A nanobody on the HPt domain-containing protein from Nonlabens

The target is an HPt domain-containing protein from Nonlabens, and the sequence below may be one domain of it. HPt domains relay phosphoryl groups in bacterial signalling. The binder covers a mostly helical surface. At its center is a greasy patch of Ile14, Phe21, Met24 and Met25, and around it are polar and charged residues: Ser15 and Thr28, Asp18 in a loop, and Lys31 beside Glu32.

Target sequence: MKKMTYDLSQIKNISDNDPDFIKMMVDTFVKEMPVDLERLAAAVVEEDRVNVHRFAHKMKPSLELFGLKSHEHAHNLEIWGKEDIQKDINEDFMILHQELENTLIELKRDF

The binder is a nanobody, a single antibody domain that reaches its target mainly through three loops, CDR1, CDR2 and CDR3. Residues in both chains are numbered sequentially along the sequence shown.

Starting binder sequence: QVQLQESGGGLVQPGGSLRLSCAASGTDIEYSIMGWYRQAPGKERELVASILSDGSTYYAESVEGRFTISRDNVKNTLYLQMNSLKPEDTAMYYCRDILSQSWGQGTQVTVSS

Here is the predicted structure of the unmutated complex.
């Protein structure tokens, strides 16, 4: 594999590289993040600011902990949902969606 | 702002039990990843137990079968039940909200032989 979209260095530091802890963290991420992503996608389509804020806010710490650069796009979505900002958020969502889907594929392959 | 306050430490004889508590505010522990760490003198902090958002639990090999992590989501409080305590369990025990990277102040557990 050439390049990975995730970086587990923070998770490794949490458990002093315990492979069982790392596996458990990965399994939880792979289980929960697709559900959150689907809910966020529906909220973006509906332009539902409350739920865009809610789900982007919920996802952001996990994206950052797994080293995904798209945590910045989750932050932009969170702010758009929280504040009455008039802008097209589809680019932020599409970047987040693409990176997270790639990360899920990579994590399932690697763990 | 996340605040974590541990309690329940103390002095106990080998084979004894203690229950640690960690009261949390500024965070919702139900949706976070919570952990207990310990630090013995001259050693680095080590993860002892963790509970993930879905309720699954992790234990370090040295405490598995003797320690139980749990939480009360209504009281927003994390617990560590420590049974069959050994002198090597002597350490400062810290509560951590892993997602927010927040630490408590610690509570001392001393197991005298």
């Amino acid at each position: 594999m050439k390049k990975m979209t995730y970086d587990l260095s923070q998770i490794k530091n949490i458990s002093d590289n315990d492979p069982d802890f790392i596996k458990m963290m990965v399994d939880t991420f792979v289980k929960e993040m697709p559900v959150d992503l689907e809910r966020l996608a529906a909220a973006v389509v509906e332009e539902d600011r409350v739920n865009v804020h809610r789900f982007a806010h919920k996802m952001k710490p996990s994206l950052e902990l797994f080293g995904l650069k798209s945590h910045e796009h989750a932050h932009n979505l969170e702010i758009w949902g929280k504040e009455d900002i008039q802008k097209d958020i589809n680019e932020d969502f599409m970047i987040l969606h693409q990176e997270l889907e790639n990360t899920l594929i990579e994590l399932k392959r690697d763990f | 702002q996340v605040q974590l306050q541990e309690s329940g430490g103390g002095l106990v004889q080998p084979g004894g039990s203690l229950r640690l508590s960690c009261a949390a505010s500024g965070t919702d522990i139900e949706y976070s990843i919570m952990g207990w760490y310990r630090q013995a003198p001259g050693k680095e902090r080590e993860l002892v137990a963790s509970i993930l958002s879905d309720g699954s639990t992790y234990y370090a090999e040295s405490v598995e079968g003797r320690f139980t992590i749990s939480r009360d989501n209504v009281k927003n409080t994390l617990y560590l039940q420590m049974n069959s305590l050994k002198p090597e369990d002597t350490a400062m025990y810290y509560c951590r909200d892993i997602l927010s990277q927040s630490w408590g102040q610690g509570t001392q557990v001393t197991v005298s032989s």

Every structure and every outcome here is computed by a model; no assay has measured any of them.

In the modelled starting complex, binder Ile33 (CDR1) sits on target Met25, and binder Leu52 (CDR2) on Met24 and Thr28. Elsewhere in CDR2, Ser53 hydrogen-bonds to Glu32, Asp54 forms a salt bridge with Lys31 while lying close to the like-charged Glu32, and Tyr58 hydrogen-bonds to Asp18 and packs against Asp18, Phe21 and Met24. From the framework, Leu47 packs on Ser15 and Phe21, and the Tyr37 side chain hydrogen-bonds to the backbone of Ile14. Binder Ile98 (CDR3) also rests on Ile14. Each candidate below changes the running best, which at first is this starting design.

1. Classify the effect of Ile33 to Lys together with Asp54 to Ala on interface affinity: enhancing, neutral, or detrimental? Detrimental, by a large predicted margin, so the starting design remains the running best. Ile33 touches Met25, and Asp54 pairs with Lys31. Neither new residue can be placed with confidence. Alanine has no charge to offer Lys31, which may contribute, but the two replacements came together and the blame cannot be divided.

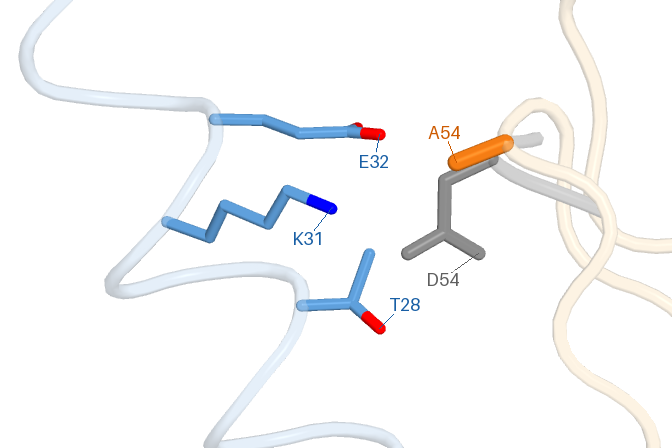
Close-up of Asp54 to Ala, laid onto the earlier design's pose, with the old side chain gray, the new one orange and target residues Thr28, Lys31 and Glu32 blue. Each close-up shows one of several predicted models, with close polar atoms joined by dashes; the text counts only contacts that most of the models share.

2. Assuming a variant with only Ile33 to Lys were built, would it beat the running best at binding the target? Probably not; the prediction has it falling short. Lys33 still packs on Met25 and even gains a salt bridge with Glu32. Elsewhere, though, Tyr37 loses its hydrogen bond to the backbone of Ile14, and Ile98 loses its packing on the same residue. A likely reason is that a charged side chain is a poor occupant of a greasy spot, even with a partner nearby. Ile33 stays.

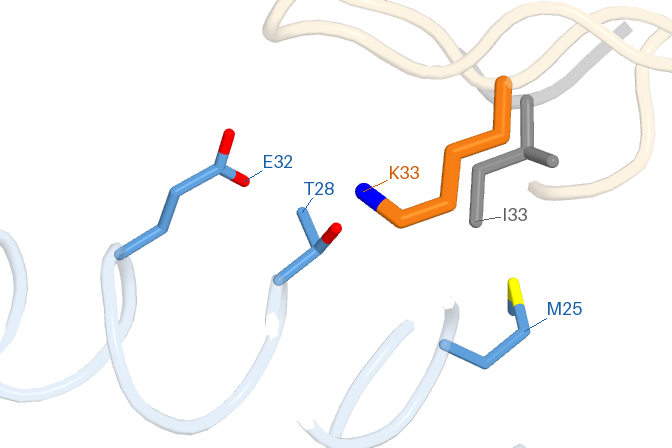
Close-up of Ile33 to Lys, with target residues Met25, Thr28 and Glu32.

3. Up, down, or flat: binding after Tyr58 to Asn and Arg96 to Lys? Down, and far down, in the prediction; the running best is unchanged. Tyr58, in CDR2, hydrogen-bonds to Asp18 and covers Phe21 and Met24, whereas Arg96, in CDR3, only grazes Ile14. With both replaced, the model finds no pose it trusts. Asparagine is much smaller than tyrosine and has no ring to lay on the greasy residues, which may matter here, but the pair was not tested apart.

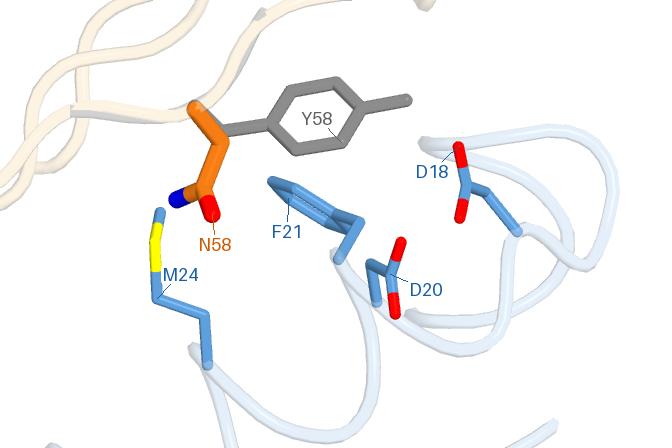
Close-up of Tyr58 to Asn, laid onto the earlier design's pose, with target residues Asp18, Asp20, Phe21 and Met24.

4. Classify the effect of Thr57 to Ile, near the end of CDR2, on interface affinity: enhancing, neutral, or detrimental? Enhancing, as predicted, and plainly so: Ile57 is carried forward in the new running best. Its own contact hardly changes, since both threonine and isoleucine only skim Met24. The gains appear at Asp54, which now hydrogen-bonds to Thr28 and packs on it, while its backbone hydrogen-bonds to Glu32. How residue 57 brings this about is not visible in the contacts.

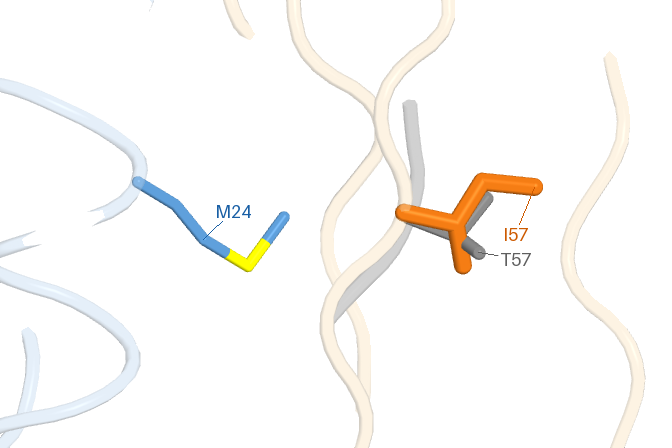
Close-up of Thr57 to Ile, with target residue Met24.

5. Assuming the Ser56 to Phe variant were built, would it beat the running best at binding the target? Probably not; it is predicted to fall far short, and Ser56 is kept. This CDR2 serine makes only slight contact with Met24 and Thr28. Phenylalanine might seem suited to a methionine, yet the model loses its confident placement of the binder. The bulk of the ring may be too much for a closely approached spot, though the contacts do not prove it.

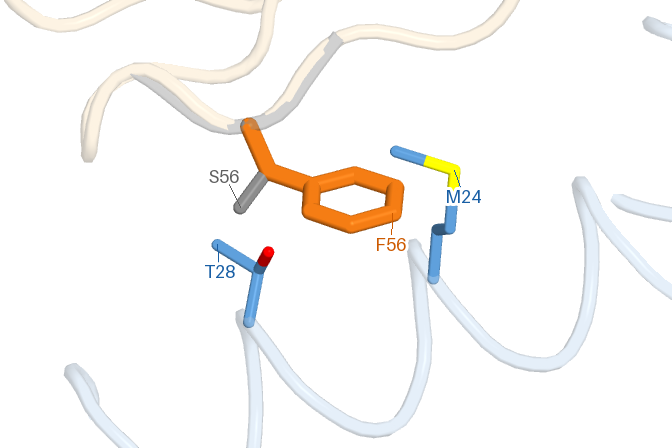
Close-up of Ser56 to Phe, laid onto the earlier design's pose, with target residues Met24 and Thr28.

6. Up, down, or flat: binding after Ser56 to Pro? Down again, by a large predicted margin, with no change to the running best. The serine being replaced has the same slight contact with Met24 and Thr28, and once more no reliable pose emerges. Proline is far smaller than phenylalanine, so size alone is a weak explanation here. Its rigid ring restricts the backbone, which could disturb the loop.

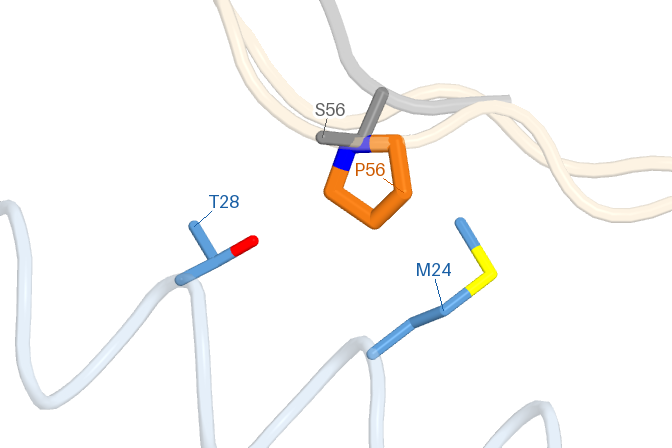
Close-up of Ser56 to Pro, laid onto the earlier design's pose, with target residues Met24 and Thr28.

7. Classify the effect of Asp54 to Asn on interface affinity: enhancing, neutral, or detrimental? Detrimental, on the model's reckoning, so Asp54 stays. In the running best this CDR2 aspartate has a salt bridge with Lys31, a hydrogen bond to Thr28 and a backbone hydrogen bond to Glu32. Asn54 turns to Glu32 instead, packing on it and hydrogen-bonding to it, while neighboring Ser53 loses its own bond to Glu32. The probable cost is the charge: asparagine is close in size but neutral, so it cannot form a salt bridge with Lys31.

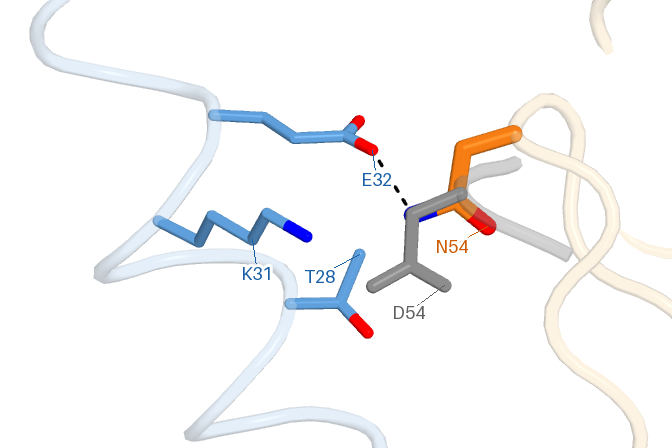
Close-up of Asp54 to Asn, with target residues Thr28, Lys31 and Glu32.

8. Assuming the Asp54 to Ser variant were built, would it beat the running best at binding the target? Probably not; a large loss is predicted, and the running best stands. The same aspartate contacts with Thr28, Lys31 and Glu32 are at stake, and this time the model cannot settle the complex at all. Serine is both shorter than aspartate and uncharged, so it plausibly offers Lys31 even less than asparagine does.

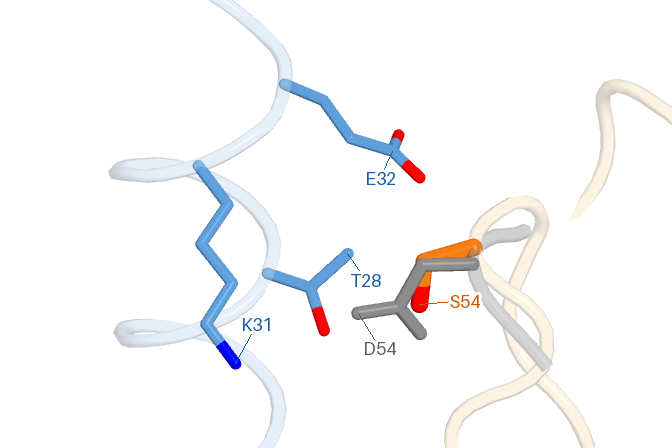
Close-up of Asp54 to Ser, with target residues Thr28, Lys31 and Glu32.

9. Up, down, or flat: binding after Ile33 to Asn? Down, with a large predicted drop, so Ile33 remains. The isoleucine in CDR1 packs on Met25; with asparagine there, no dependable pose is left. Asparagine carries no charge, so charge cannot be the whole objection to polar residues at this position. More likely, a small polar side chain gives Met25 too little greasy surface.

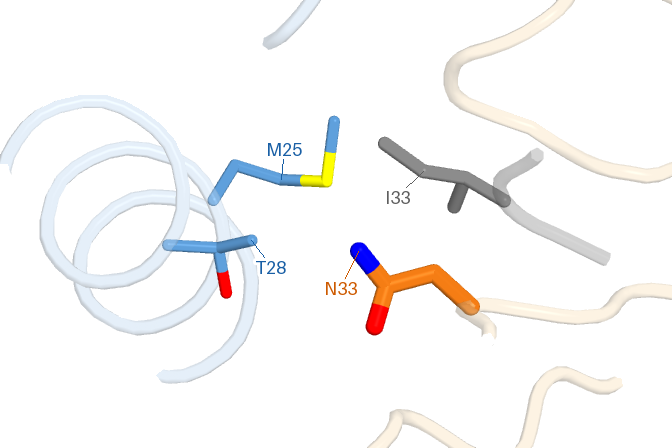
Close-up of Ile33 to Asn, with target residues Met25 and Thr28.

10. Classify the effect of Ser100 to Trp, in CDR3, on interface affinity: enhancing, neutral, or detrimental? Enhancing, and by a large predicted margin; Trp100 joins Ile57 in the new running best. Ser100 has no steady contact with the target. Trp100 packs on His57 and Pro61, and neighboring Leu99 now packs on Ser62. A broad aromatic side chain can cover a histidine and a proline where a serine is too small to reach, which probably accounts for much of the gain.

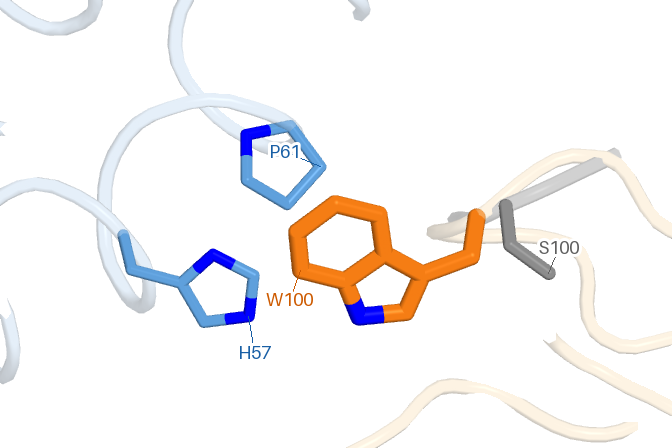
Close-up of Ser100 to Trp, with target residues His57 and Pro61.

11. Assuming the Gln101 to Tyr variant were built, would it beat the running best at binding the target? Probably not; it is predicted to do worse, and Gln101 is retained. The glutamine, next to Trp100 in CDR3, lightly touches Gln10 and Leu65. Tyr101 gains a hydrogen bond to Gln10, but Leu99 loses its packing on Ser62. One reading is that the bulkier residue disturbs its CDR3 neighbors, so that the new bond does not repay the cost.

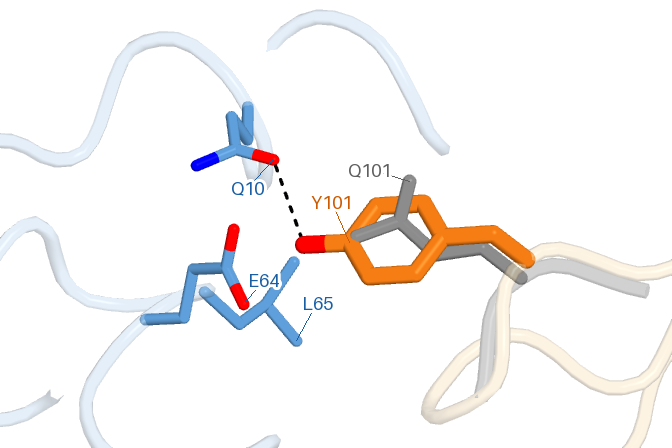
Close-up of Gln101 to Tyr, with target residues Gln10, Glu64 and Leu65.

12. Up, down, or flat: binding after Leu52 to Tyr and Ile57 to Phe? Down, by a wide predicted margin, leaving the running best as it was. In CDR2, Leu52 packs on Met24 and Met25, while Ile57 only brushes Met24. With both replaced by larger aromatic residues, the model has no firm placement. Extra bulk against the methionines may be hard to fit, but the test does not show which replacement does the harm.

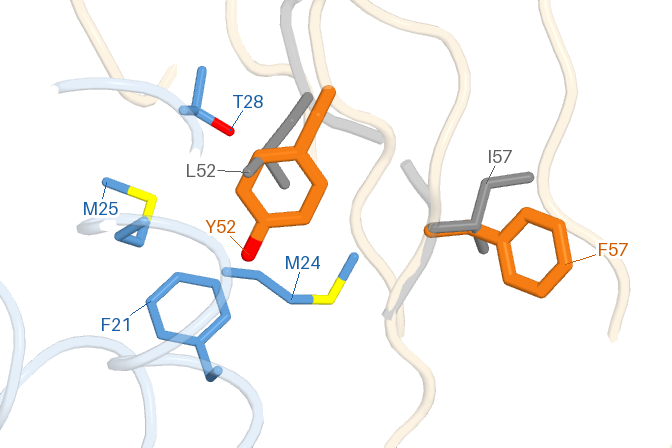
Close-up of Leu52 to Tyr and Ile57 to Phe, with target residues Phe21, Met24, Met25 and Thr28.

13. Classify the effect of Ile33 to Tyr together with Tyr58 to Trp on interface affinity: enhancing, neutral, or detrimental? Enhancing, the model predicts, so both are carried forward with Ile57 and Trp100. Tyr33 keeps Met25 and adds Thr28 and Leu65. Trp58 keeps the hydrogen bond to Asp18 and the packing on Asp18, Phe21 and Met24, and adds Ser15 and Asp20. Leu52 regains Thr28, and Ser56 now packs on Met24. There are losses too: Tyr37's bond to the Ile14 backbone, Leu47's contact with Ser15, and Asp54's salt bridge with Lys31, which leaves Asp54 near like-charged Glu32. Wider aromatic cover probably outweighs these, but the pair shares the credit.

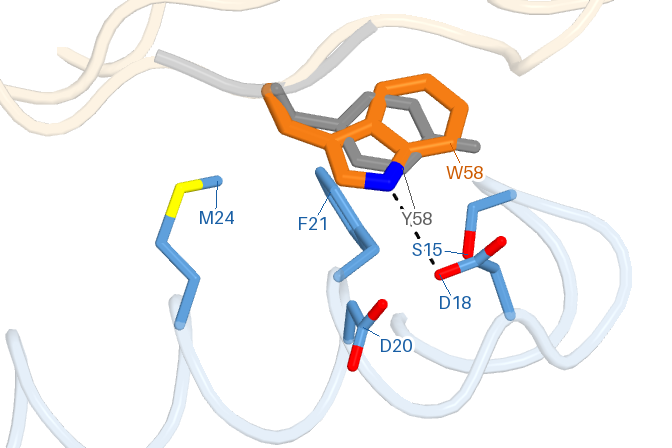
Close-up of Tyr58 to Trp, with target residues Ser15, Asp18, Asp20, Phe21 and Met24.

14. Assuming the Ile57 to Leu variant were built, would it beat the running best at binding the target? Probably not; the two are predicted to be about even, and Ile57 is kept. Leucine skims Met24 just as isoleucine does. Asp54 regains its salt bridge with Lys31 but loses its backbone hydrogen bond to Glu32. The two side chains are alike in size and greasiness, which fits a level result.

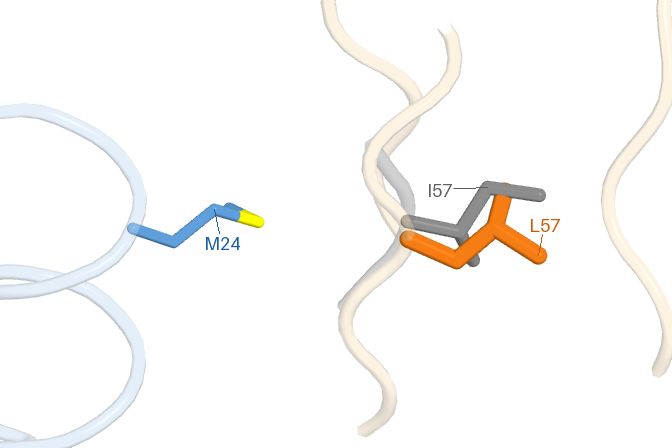
Close-up of Ile57 to Leu, with target residue Met24.

15. Up, down, or flat: binding after Arg96 to Ala? Down, and steeply, in the prediction; Arg96 stays. This CDR3 arginine barely reaches Ile14, yet without it the model loses confidence in the whole arrangement. So slight a contact does not explain so large a fall. Arginine may instead help to hold the binder's own loop in shape, but nothing in the contacts confirms that.

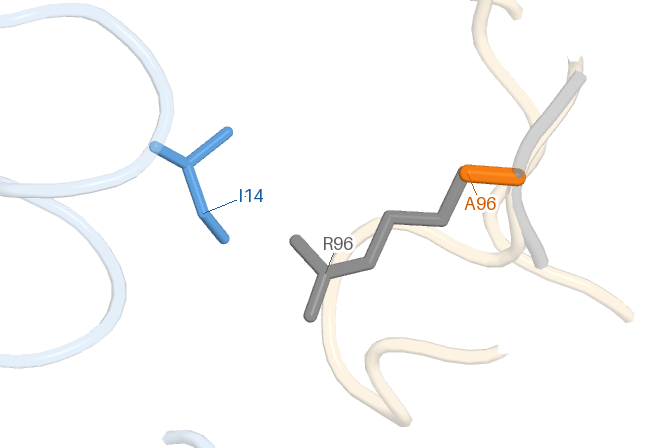
Close-up of Arg96 to Ala, laid onto the earlier design's pose, with target residue Ile14.

16. Classify the effect of Tyr33 to Phe together with Trp100 to Arg on interface affinity: enhancing, neutral, or detrimental? Detrimental, with a large predicted loss, so Tyr33 and Trp100 both remain. Phe33 keeps Met25 and picks up Phe21 and Met24, but gives up Thr28 and Leu65. Arg100 merely grazes His57 and Pro61, where Trp100 packed. Leu99 loses Ser62 and Trp58 loses Ser15, while Asp54 regains its salt bridge with Lys31. Losing the broad aromatic surface at 100 is a likely contributor, though the pair was not separated.

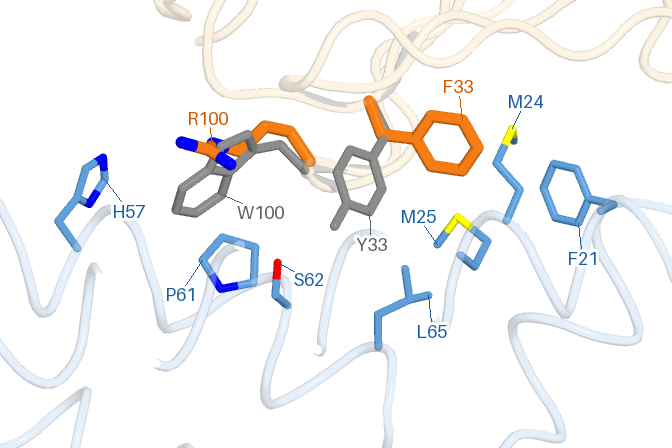
Close-up of Tyr33 to Phe and Trp100 to Arg, with target residues Phe21, Met24, Met25, His57, Pro61, Ser62 and Leu65.

17. Assuming the Asp54 to Gly variant were built, would it beat the running best at binding the target? Probably not; it is expected to be worse, and Asp54 holds its place. Gly54 keeps the backbone hydrogen bond to Glu32 and removes the like charge beside it. What disappears is the side chain's hydrogen bond to Thr28 and its packing there. Glycine has no side chain to replace them, and that loss seems to outweigh the relief from repulsion.

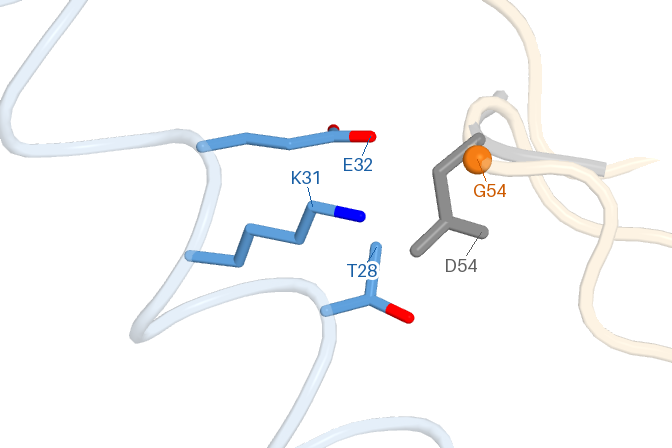
Close-up of Asp54 to Gly, with target residues Thr28, Lys31 and Glu32.

18. Up, down, or flat: binding after Trp58 to Leu? Down, according to the prediction, and Trp58 is kept. Leu58 still packs on Asp20, Phe21 and Met24, but loses the hydrogen bond to Asp18 and the packing on Asp18 and Ser15. Ile98 regains Ile14, while Tyr33 loses Leu65. Leucine is greasy enough for the center of the patch, but it is smaller than tryptophan and cannot hydrogen-bond through its side chain, which probably explains the shortfall at the polar edge.

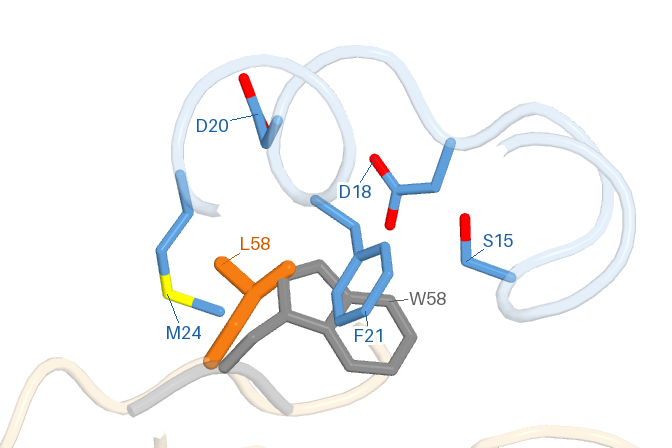
Close-up of Trp58 to Leu, with target residues Ser15, Asp18, Asp20, Phe21 and Met24.

The overall best is therefore the running best from candidate 13, with Tyr33, Ile57, Trp58 and Trp100. It is predicted to bind far better than the starting design, through an interface modelled with confidence.

Final binder sequence: QVQLQESGGGLVQPGGSLRLSCAASGTDIEYSYMGWYRQAPGKERELVASILSDGSIWYAESVEGRFTISRDNVKNTLYLQMNSLKPEDTAMYYCRDILWQSWGQGTQVTVSS

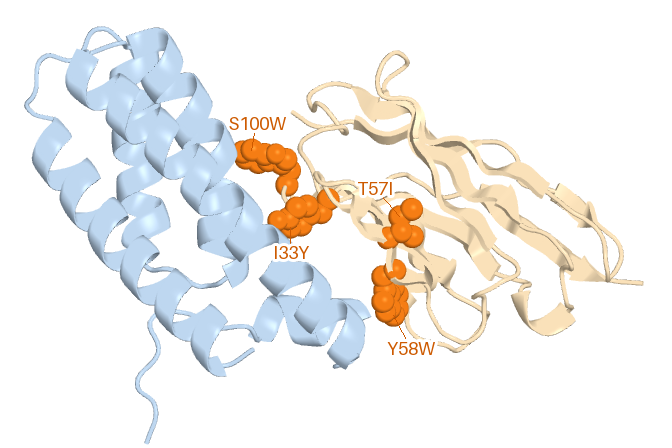
The whole final complex, with the target pale blue, the binder pale orange and the side chains that differ from the start shown as orange spheres.

What does this target want from a binder? The predictions favor broad aromatic cover with a few well-placed polar contacts. Position 100 has the clearest case: tryptophan, tested alone, gives a large gain over serine by packing on His57 and Pro61. Position 58 favors a large aromatic side chain that also hydrogen-bonds to Asp18; leucine alone falls short of tryptophan. At position 33, tyrosine reaches Met25, Thr28 and Leu65, but its gain was shared with Trp58. Lysine and asparagine each do worse than isoleucine there, so polarity without a large ring is best avoided.

Position 54 favors aspartate: asparagine, serine and glycine each lose when tested alone, although its partners among Thr28, Lys31 and Glu32 shift from one running best to the next. Position 57 favors a medium-sized greasy residue, isoleucine or leucine alike. Ser56 is best left alone, since both phenylalanine and proline are predicted to be very costly. Arg96 also looks worth keeping, for reasons the contacts do not show, and Gln101 is preferred to tyrosine. Leu52 packs on the methionines and Ser53 hydrogen-bonds to Glu32; the first was changed only alongside another residue and the second never, so advice to keep them is more tentative.